# Antibody edits against a heavy metal transporter

The target is a heavy metal transporter from Actinomycetes: MHTSEFVVQRMSCGGCETSVREAVSQLPGVTDVQVSAQSGRLVVTGQQPVDDAAVLAAVDAAGYRASSV

The starting antibody Fv, numbered sequentially along each chain: VH: QVQLQESGPGLVKPSETLSLTCTVSGGSIRSELWSWIRQPPGKGLEWIGYILAGVTPNYNPSLRSRVTISVDTSKNQFSLKLSSVTAADTAVYYCARVFVSESTTSSPFDIWGQGTMVTVSS VL: DIQMTQSPSSLSASVGDRVTITCQASQDIDEGLNWYQQKPGKAPKLLIYDADTLQTGVPSRFSGSGSGTDFTFTISSLQPEDIATYYCQQSHGGKTTFGLGTKVDIK

Folding the sequences together gives this model.
């Protein structure tokens, strides 16, 4: 079990959380996604270390921007 | 280094399905965000959609009912299907890479294919 | 859905002139606006991203500015090779919209 943490910029609504969660949850190897619009925190869990580039791309596709912590 | 090449039929009959493929070379299709964009002759650019391998595509609402974008990671390709075409779908079709970075605040297209003309005609 | 109003639709200028093109977004997009150059028969080329960041290899006579809803693209000294159509593009909210383009010619 491996976790990776990101900060998502300008995420201010519940629909934002849902879009980010849906996109990131579909990434290969991801087993859990925790996201908060209030803090901008995104935590991604998988059986192997998650590809950070894929997470950034998924968040971008949802309309937001992420950076690694 | 990364290069994109569109391929597919240049002529499609009305009501049929337009089908194009973008081949990615010099890099992996995984973990990158890809897109299709089109340009009718003498007109501006229209975004069709985004695709990330394994993730449900994001489509332009005006085309969503007719468009499917998919990825084949084993061939390092992504594809466009546009159903029920009319003369209005005549355009140059481009595939492109989205530049994704921790430092960007937008989603620019930094790498483009050369484009392929598709004509919808009887 | 965010609309982009790009102006002018076309312009003619002399070599060495300062050229200014504007884009206005229908809602606040922060600095999330990009500029492209497209020469006849070619794919668009990214010149500027995030309103004011010059893409690698792009000549310094090209520049951009703005935030929020109003954005400006400038060619400080127009050159013959700058004959092209220029497009702005935004991607706020996971959807992309382009301006209608500005055709730049030399008189």
């Amino acid at each position: 079990m491996h976790t990776s943490e990101f900060v998502v910029q300008r995420m201010s609504c519940g629909g934002c959380e849902t879009s980010v969660r849906e996109a990131v949850s579909q990434l290969p190897g991801v087993t859990d996604v925790q996201v908060s619009a209030q803090s901008g925190r995104l935590v991604v869990t998988g059986q192997q270390p998650v590809d950070d580039a894929a997470v950034l791309a998924a968040v971008d596709a949802a309309g937001y921007r992420a950076s690694s912590v | 280094q990364v290069q994109l090449q569109e391929s597919g039929p240049g002529l499609v009959k009305p009501s049929e399905t337009l089908s194009l493929t973008c081949t990615v070379s010099g890099g992996s299709i995984r973990s990158e965000l890809w897109s299709w964009i089109r340009q009718p002759p003498g007109k501006g650019l229209e975004w069709i959609g985004y695709i990330l391998a394994g993730v449900t595509p994001n489509y332009n609402p005006s085309l969503r009912s007719r468009v499917t974008i998919s990825v084949d990671t084993s061939k390092n390709q992504f594809s466009l299907k546009l159903s029920s075409v009319t003369a209005a779908d005549t355009a140059v079709y481009y595939c492109a890479r989205v530049f994704v970075s921790e430092s960007t605040t937008s989603s620019p297209f930094d790498i483009w294919g050369q484009g392929t003309m598709v004509t919808v005609s009887s | 859905d965010i609309q982009m109003t790009q102006s002018p639709s076309s312009l003619s200028a002399s070599v060495g002139d300062r050229v200014t093109i504007t884009c206005q977004a229908s809602q606040d997009i922060d600095e999330g606006l990009n500029w492209y150059q497209q020469k006849p028969g070619k794919a668009p080329k990214l010149l500027i991203y995030d309103a004011d960041t010059l893409q690698t290899g792009v000549p310094s006579r090209f520049s951009g500015s703005g935030s929020g809803t109003d954005f400006t693209f400038t060619i400080s000294s127009l050159q013959p090779e700058d004959i092209a159509t220029y497009y702005c593009q935004q991607s706020h909210g996971g959807k992309t919209t382009f301006g209608l383009g500005t055709k730049v010619d030399i008189k």

All structures and binding effects here are computed predictions, not laboratory measurements.

## Trial 1

Q: How do VH L33V and T105I affect predicted recognition of the target?

A: Recognition suffers greatly. In CDR-H1, VH Leu33 packs against the target's helical Asp60 and Ala61; the shorter valine trades Asp60 for Ala57. VH position 105 only grazes target Arg65 either way. VH Ser31 also loses its hydrogen bond to target Asp51, suggesting a wider disturbance.

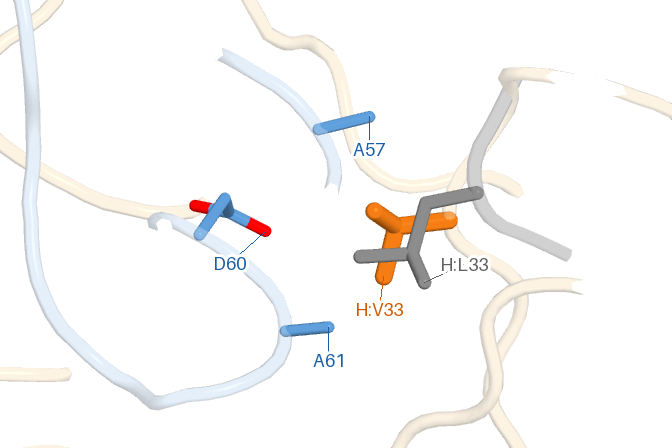
VH L33V beside target Ala57, Asp60 and Ala61, with the old side chain gray, the new one orange and target residues blue. Throughout, dashed lines are the polar contacts of just the one model drawn; only those that persist from model to model count as bonds in the text.

## Trial 2

Q: Do VH E32Q, VL G32D and VL H92Y leave predicted binding unchanged?

A: No, binding goes up, and this becomes the parent. None of the old residues holds a steady contact, nor does VH Gln32. VL Asp32 now forms salt bridges with target Arg10 and Arg65, while VL Tyr92 packs against Arg10. Complementing these positive side chains probably helps, though the edits share the credit.

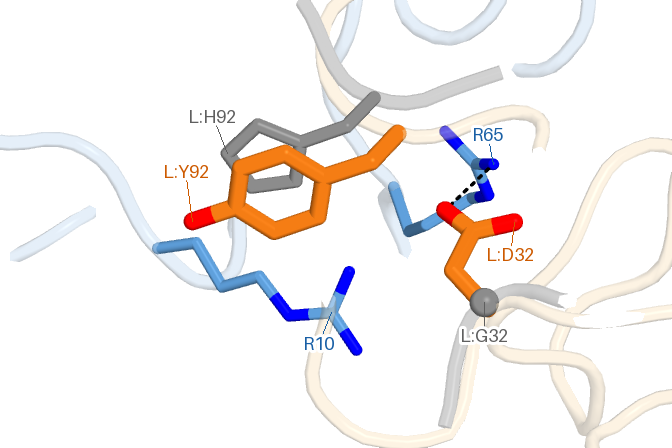
VL G32D and H92Y with target Arg10 and Arg65.

## Trial 3

Q: Compared with the parent, does VL D30Q improve predicted binding?

A: No, binding is on a par, so the parent stays. In CDR-L1, the salt bridge to target Arg10 gives way to a hydrogen bond and packing. A neutral polar partner seems sufficient, perhaps because VL Asp32 still supplies charge.

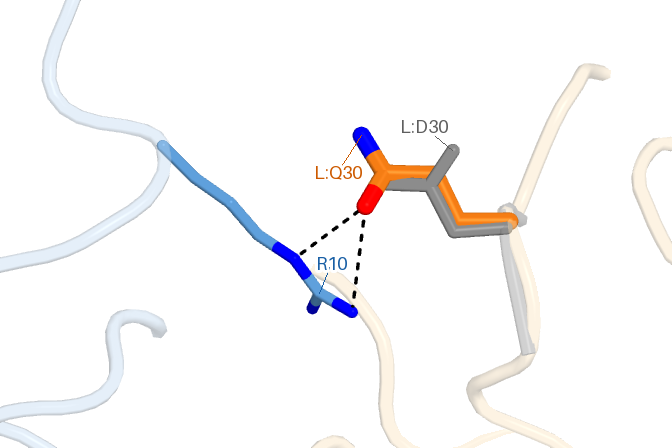
VL D30Q with target Arg10.

## Trial 4

Q: Does the VH A53V variant show enhanced predicted affinity?

A: No, it is comparable, and the edit is dropped. This CDR-H2 alanine merely brushes target Pro28, and valine brushes Leu27 as well. The extra hydrophobic bulk apparently finds little to pack against.

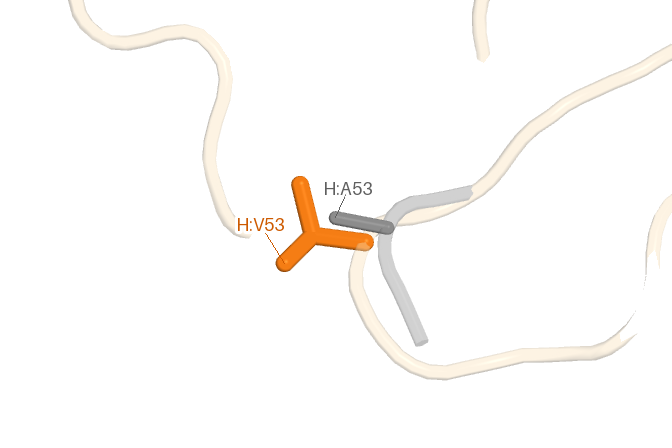
VH A53V, with no target residue close enough to draw.

## Trial 5

Q: What do VH G54N, VH V100L and VL S91Y do to predicted recognition?

A: Recognition suffers. VH Asn54 gains packing on target Pro28, but VH Leu100 loses valine's contact with target Leu56. VL Tyr91 swaps a backbone hydrogen bond to target Arg65 for hydrogen bonds to Asp60, and VL Asp32 loses its Arg65 bridge. Loosening the hold on that arginine may outweigh the gains.

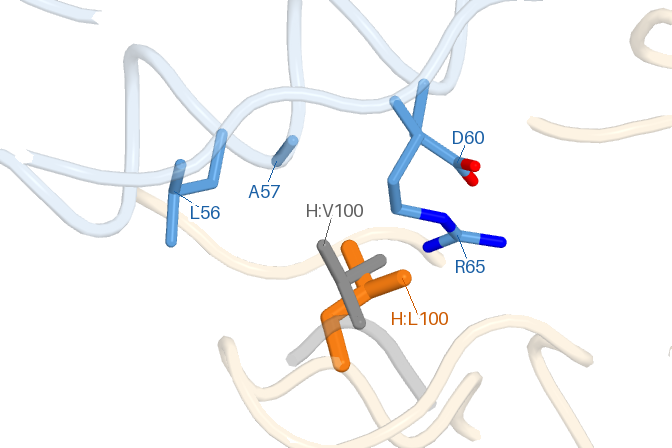
VH V100L with target Leu56, Ala57, Asp60 and Arg65.

## Trial 6

Q: Does VH S107N leave predicted binding unchanged?

A: No, binding goes down. In CDR-H3, VH Ser107 hydrogen-bonds to both target Asp60 and Arg65, whereas asparagine keeps only Asp60. A small hydroxyl seems to fit between these opposite charges better than a larger amide.

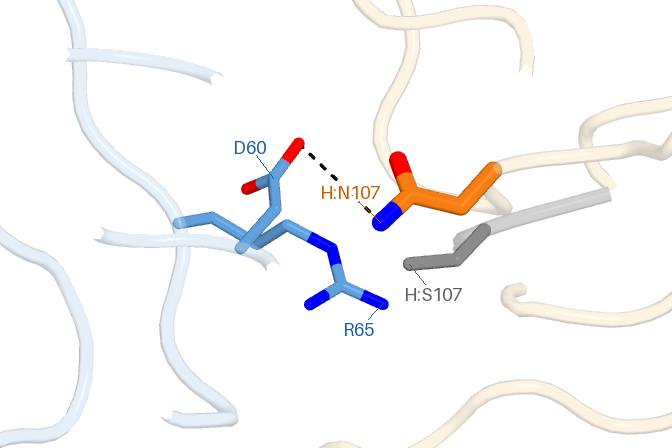
VH S107N with target Asp60 and Arg65.

## Trial 7

Q: Against the parent, do VH T56Y, VL G93Q and VL G94T improve predicted binding?

A: No, binding declines sharply. VH Tyr56 keeps threonine's backbone hydrogen bond to target Gln26 but loses the side-chain one. Neither CDR-L3 replacement gains a firm contact, and VL Asp32 loses its bridge to target Arg65. Replacing flexible glycines may also reshape that loop.

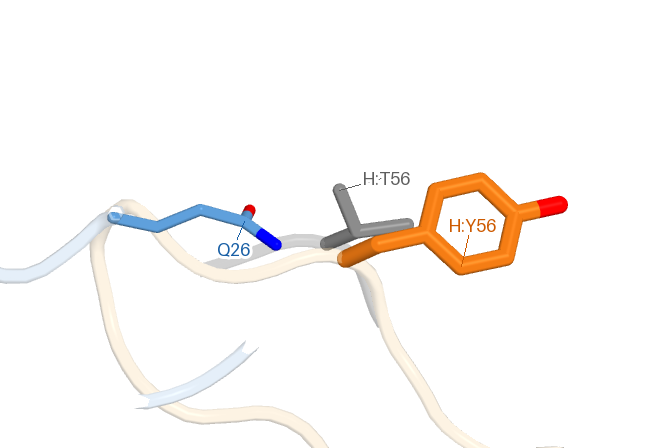
VH T56Y with target Gln26.

## Trial 8

Q: Do VL D32G, S91D and G94D enhance predicted affinity?

A: No, it is comparable, and the parent stands. VL Gly32 gives up both arginine bridges, and VL Asp30 loses its bridge to target Arg10. However, VL Asp91 adds a bridge to target Arg65, and VL Asp94 packs on target Ala62. This suggests that Arg65's acidic partner can sit at more than one position.

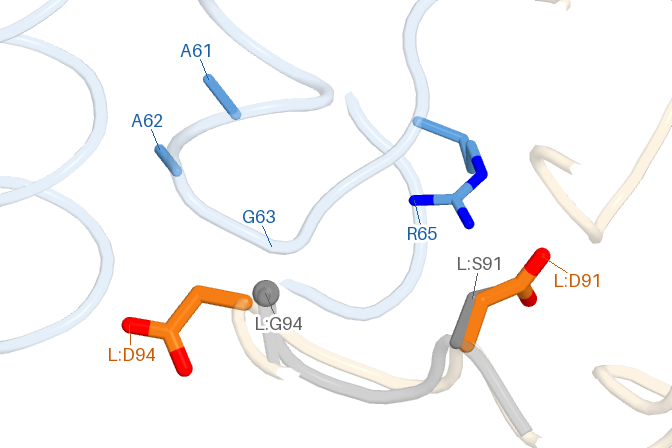
VL G94D and S91D with target Ala61, Ala62, Gly63 and Arg65.

## Trial 9

Q: How does predicted recognition respond to VH T105S and VL T96R?

A: Recognition improves, giving a new parent. VH Thr105 only skims the target, whereas serine hydrogen-bonds through its backbone to target Arg65. In CDR-L3, VL Arg96 replaces a threonine lacking steady contacts and forms a salt bridge with target Asp60. Together, these gains seem to outweigh its closeness to the positive Arg65.

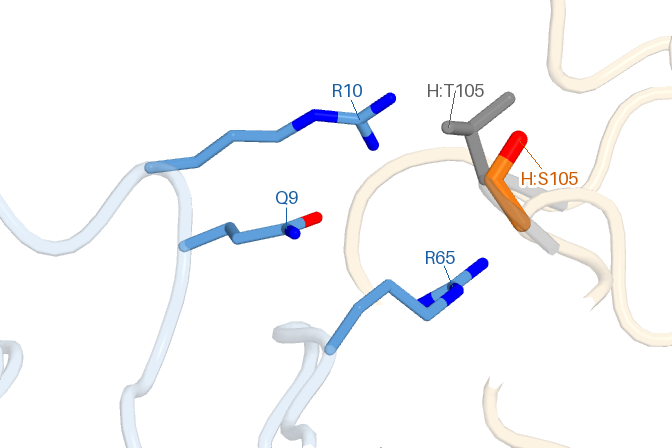
VH T105S with target Gln9, Arg10 and Arg65.

## Trial 10

Q: Is predicted binding unchanged by VH A53I, V55S and V100W?

A: No, it falls steeply, and the complex cannot be modelled reliably. In the parent, VH Val55 packs on target Ala23 and Gln26, and VH Val100 on target Leu56 and Asp60. Serine may remove useful packing and tryptophan may crowd the helix, but neither can be singled out.

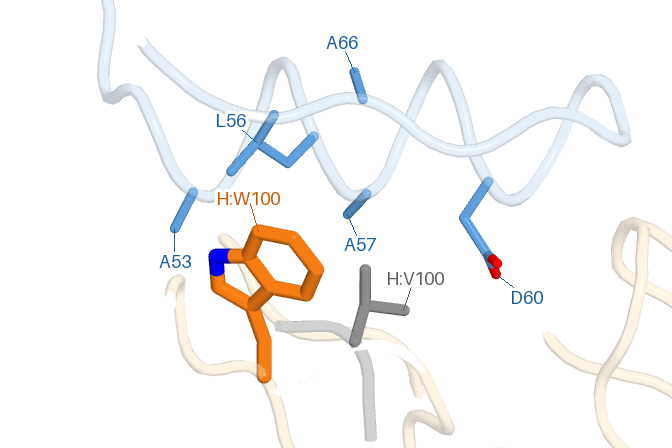
VH V100W with target Ala53, Leu56, Ala57, Asp60 and Ala66.

## Trial 11

Q: Do VL G94H and R96E improve predicted binding over the parent?

A: No, binding declines. VL His94 gains a hydrogen bond to the backbone of target Ala62, but VL Glu96 makes no steady contact. Reversing the charge removes the bridge to target Asp60, plausibly the larger effect.

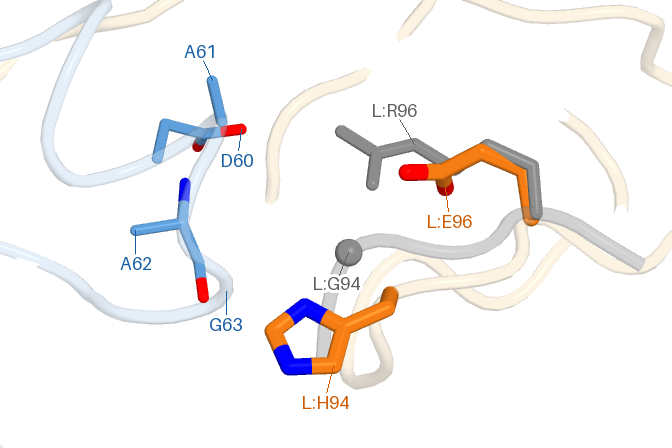
VL G94H and R96E with target Asp60, Ala61, Ala62 and Gly63.

## Trial 12

Q: Does the VH L52R, VL D32T variant show enhanced predicted affinity?

A: No, it is greatly diminished, with no dependable binding pose. VH Leu52 normally rests on target Leu27, Ala57 and Ala58, a nonpolar patch likely to suit arginine poorly. VL Thr32 also lacks the charge that pairs with the target's arginines.

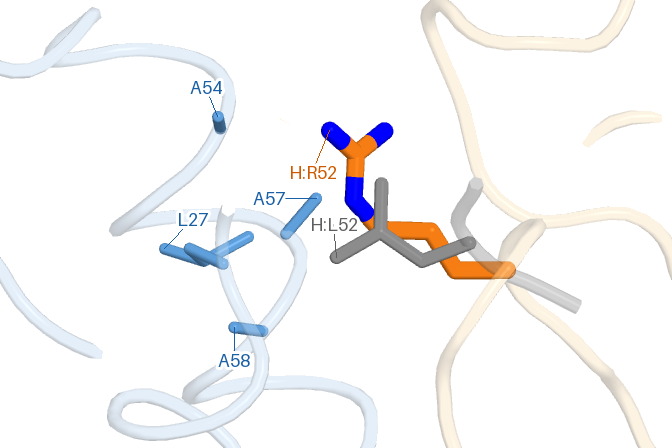
VH L52R with target Leu27, Ala54, Ala57 and Ala58.

## Trial 13

Q: What effect does VH L52I have on predicted recognition?

A: Recognition looks essentially the same, so leucine stays. Isoleucine keeps target Ala57 and exchanges Leu27 and Ala58 for Ala54. The patch appears to accept either hydrophobic shape.

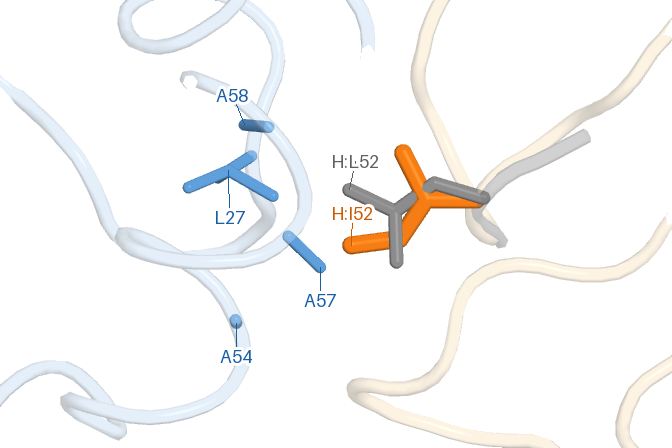
VH L52I with target Leu27, Ala54, Ala57 and Ala58.

## Trial 14

Q: Does VH S101Y leave predicted binding unchanged?

A: No, binding drops sharply. VH Ser101 only grazes target Leu56, and tyrosine makes no steady contact. The contacts do not explain the loss; the bulky ring might disturb CDR-H3.

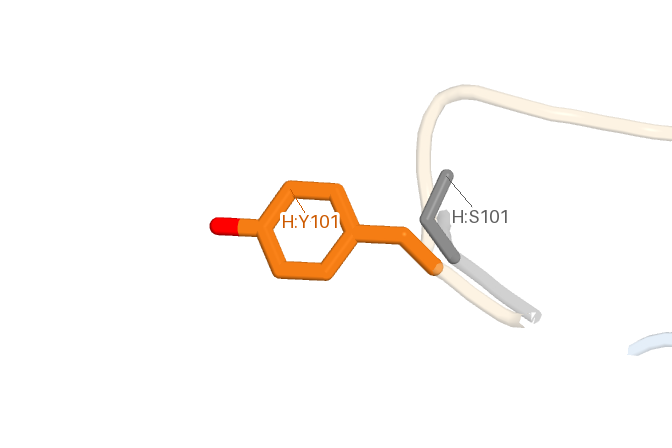
VH S101Y, with no target residue near enough to show.

## Trial 15

Q: Compared with the parent, does VH S31P improve predicted binding?

A: No, binding declines. Proline still packs on target Ala53 and Ala54 but cannot donate serine's hydrogen bond to target Asp51. That loss probably contributes, as may the vanished hydrogen bond from VH Asn58 to target Ala61.

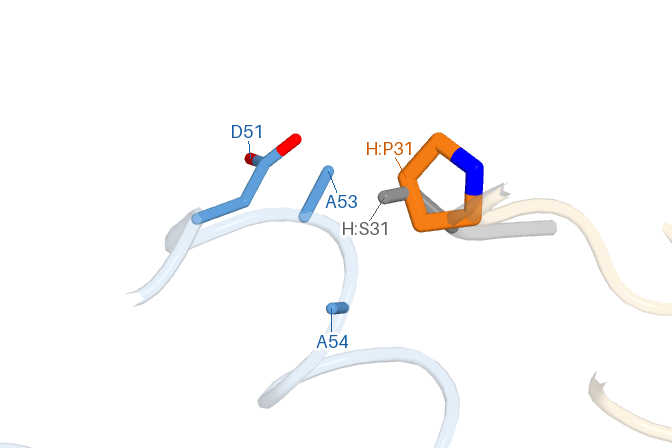
VH S31P with target Asp51, Ala53 and Ala54.

## Trial 16

Q: Does the VH N58W variant show enhanced predicted affinity?

A: Yes, it is enhanced, and the edit is kept. Like asparagine, this CDR-H2 tryptophan hydrogen-bonds to the backbone of target Ala61, but it also packs on Ala23 and Ala61. Covering these small helical residues while keeping the bond likely explains the gain.

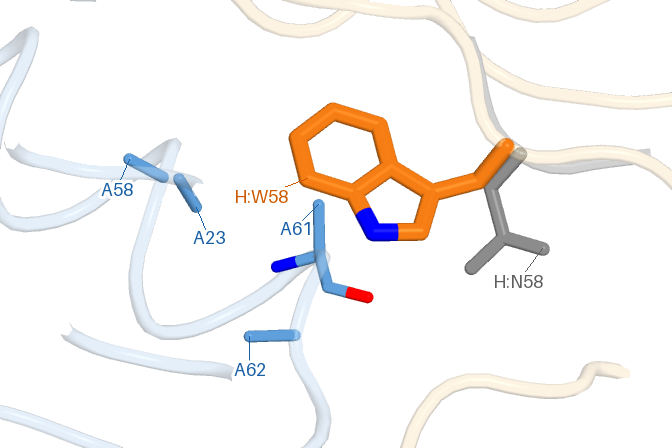
VH N58W with target Ala23, Ala58, Ala61 and Ala62.

## What the predictions favor

The best design carries VH E32Q, N58W and T105S with VL G32D, H92Y and T96R, and is predicted to bind far better than the start.

Its sequence is: VH: QVQLQESGPGLVKPSETLSLTCTVSGGSIRSQLWSWIRQPPGKGLEWIGYILAGVTPWYNPSLRSRVTISVDTSKNQFSLKLSSVTAADTAVYYCARVFVSESTSSSPFDIWGQGTMVTVSS VL: DIQMTQSPSSLSASVGDRVTITCQASQDIDEDLNWYQQKPGKAPKLLIYDADTLQTGVPSRFSGSGSGTDFTFTISSLQPEDIATYYCQQSYGGKRTFGLGTKVDIK

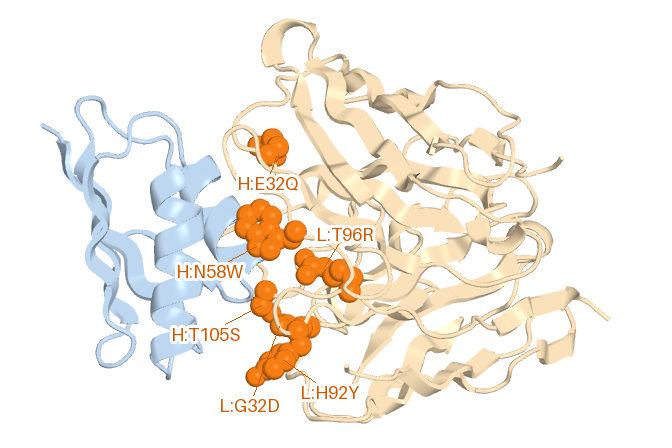
The final complex, with the target pale blue, the binder pale orange and side chains that differ from the start as orange spheres.

On the target's helical face, the predictions favor hydrophobic packing: leucine or isoleucine at VH 52 and tryptophan at VH 58. Leu33, Val55 and Val100 of VH also pack here, though each was edited only alongside other positions.

The target's charged residues favor complementary partners: aspartate at VL 32 or 91 for Arg65, aspartate or glutamine at VL 30 for Arg10, and arginine at VL 96 for Asp60. VL Tyr92 adds packing on Arg10. Small hydroxyl side chains at VH 31, 56 and 107 supply hydrogen bonds to target Asp51, Gln26 and Asp60, respectively.

The predictions argue against proline at VH 31, tyrosine at VH 101 and asparagine at VH 107. Less certainly, since these edits came in combinations, they also disfavor a charge at VH 52, an acid at VL 96 and extra bulk at VH 56 or 100.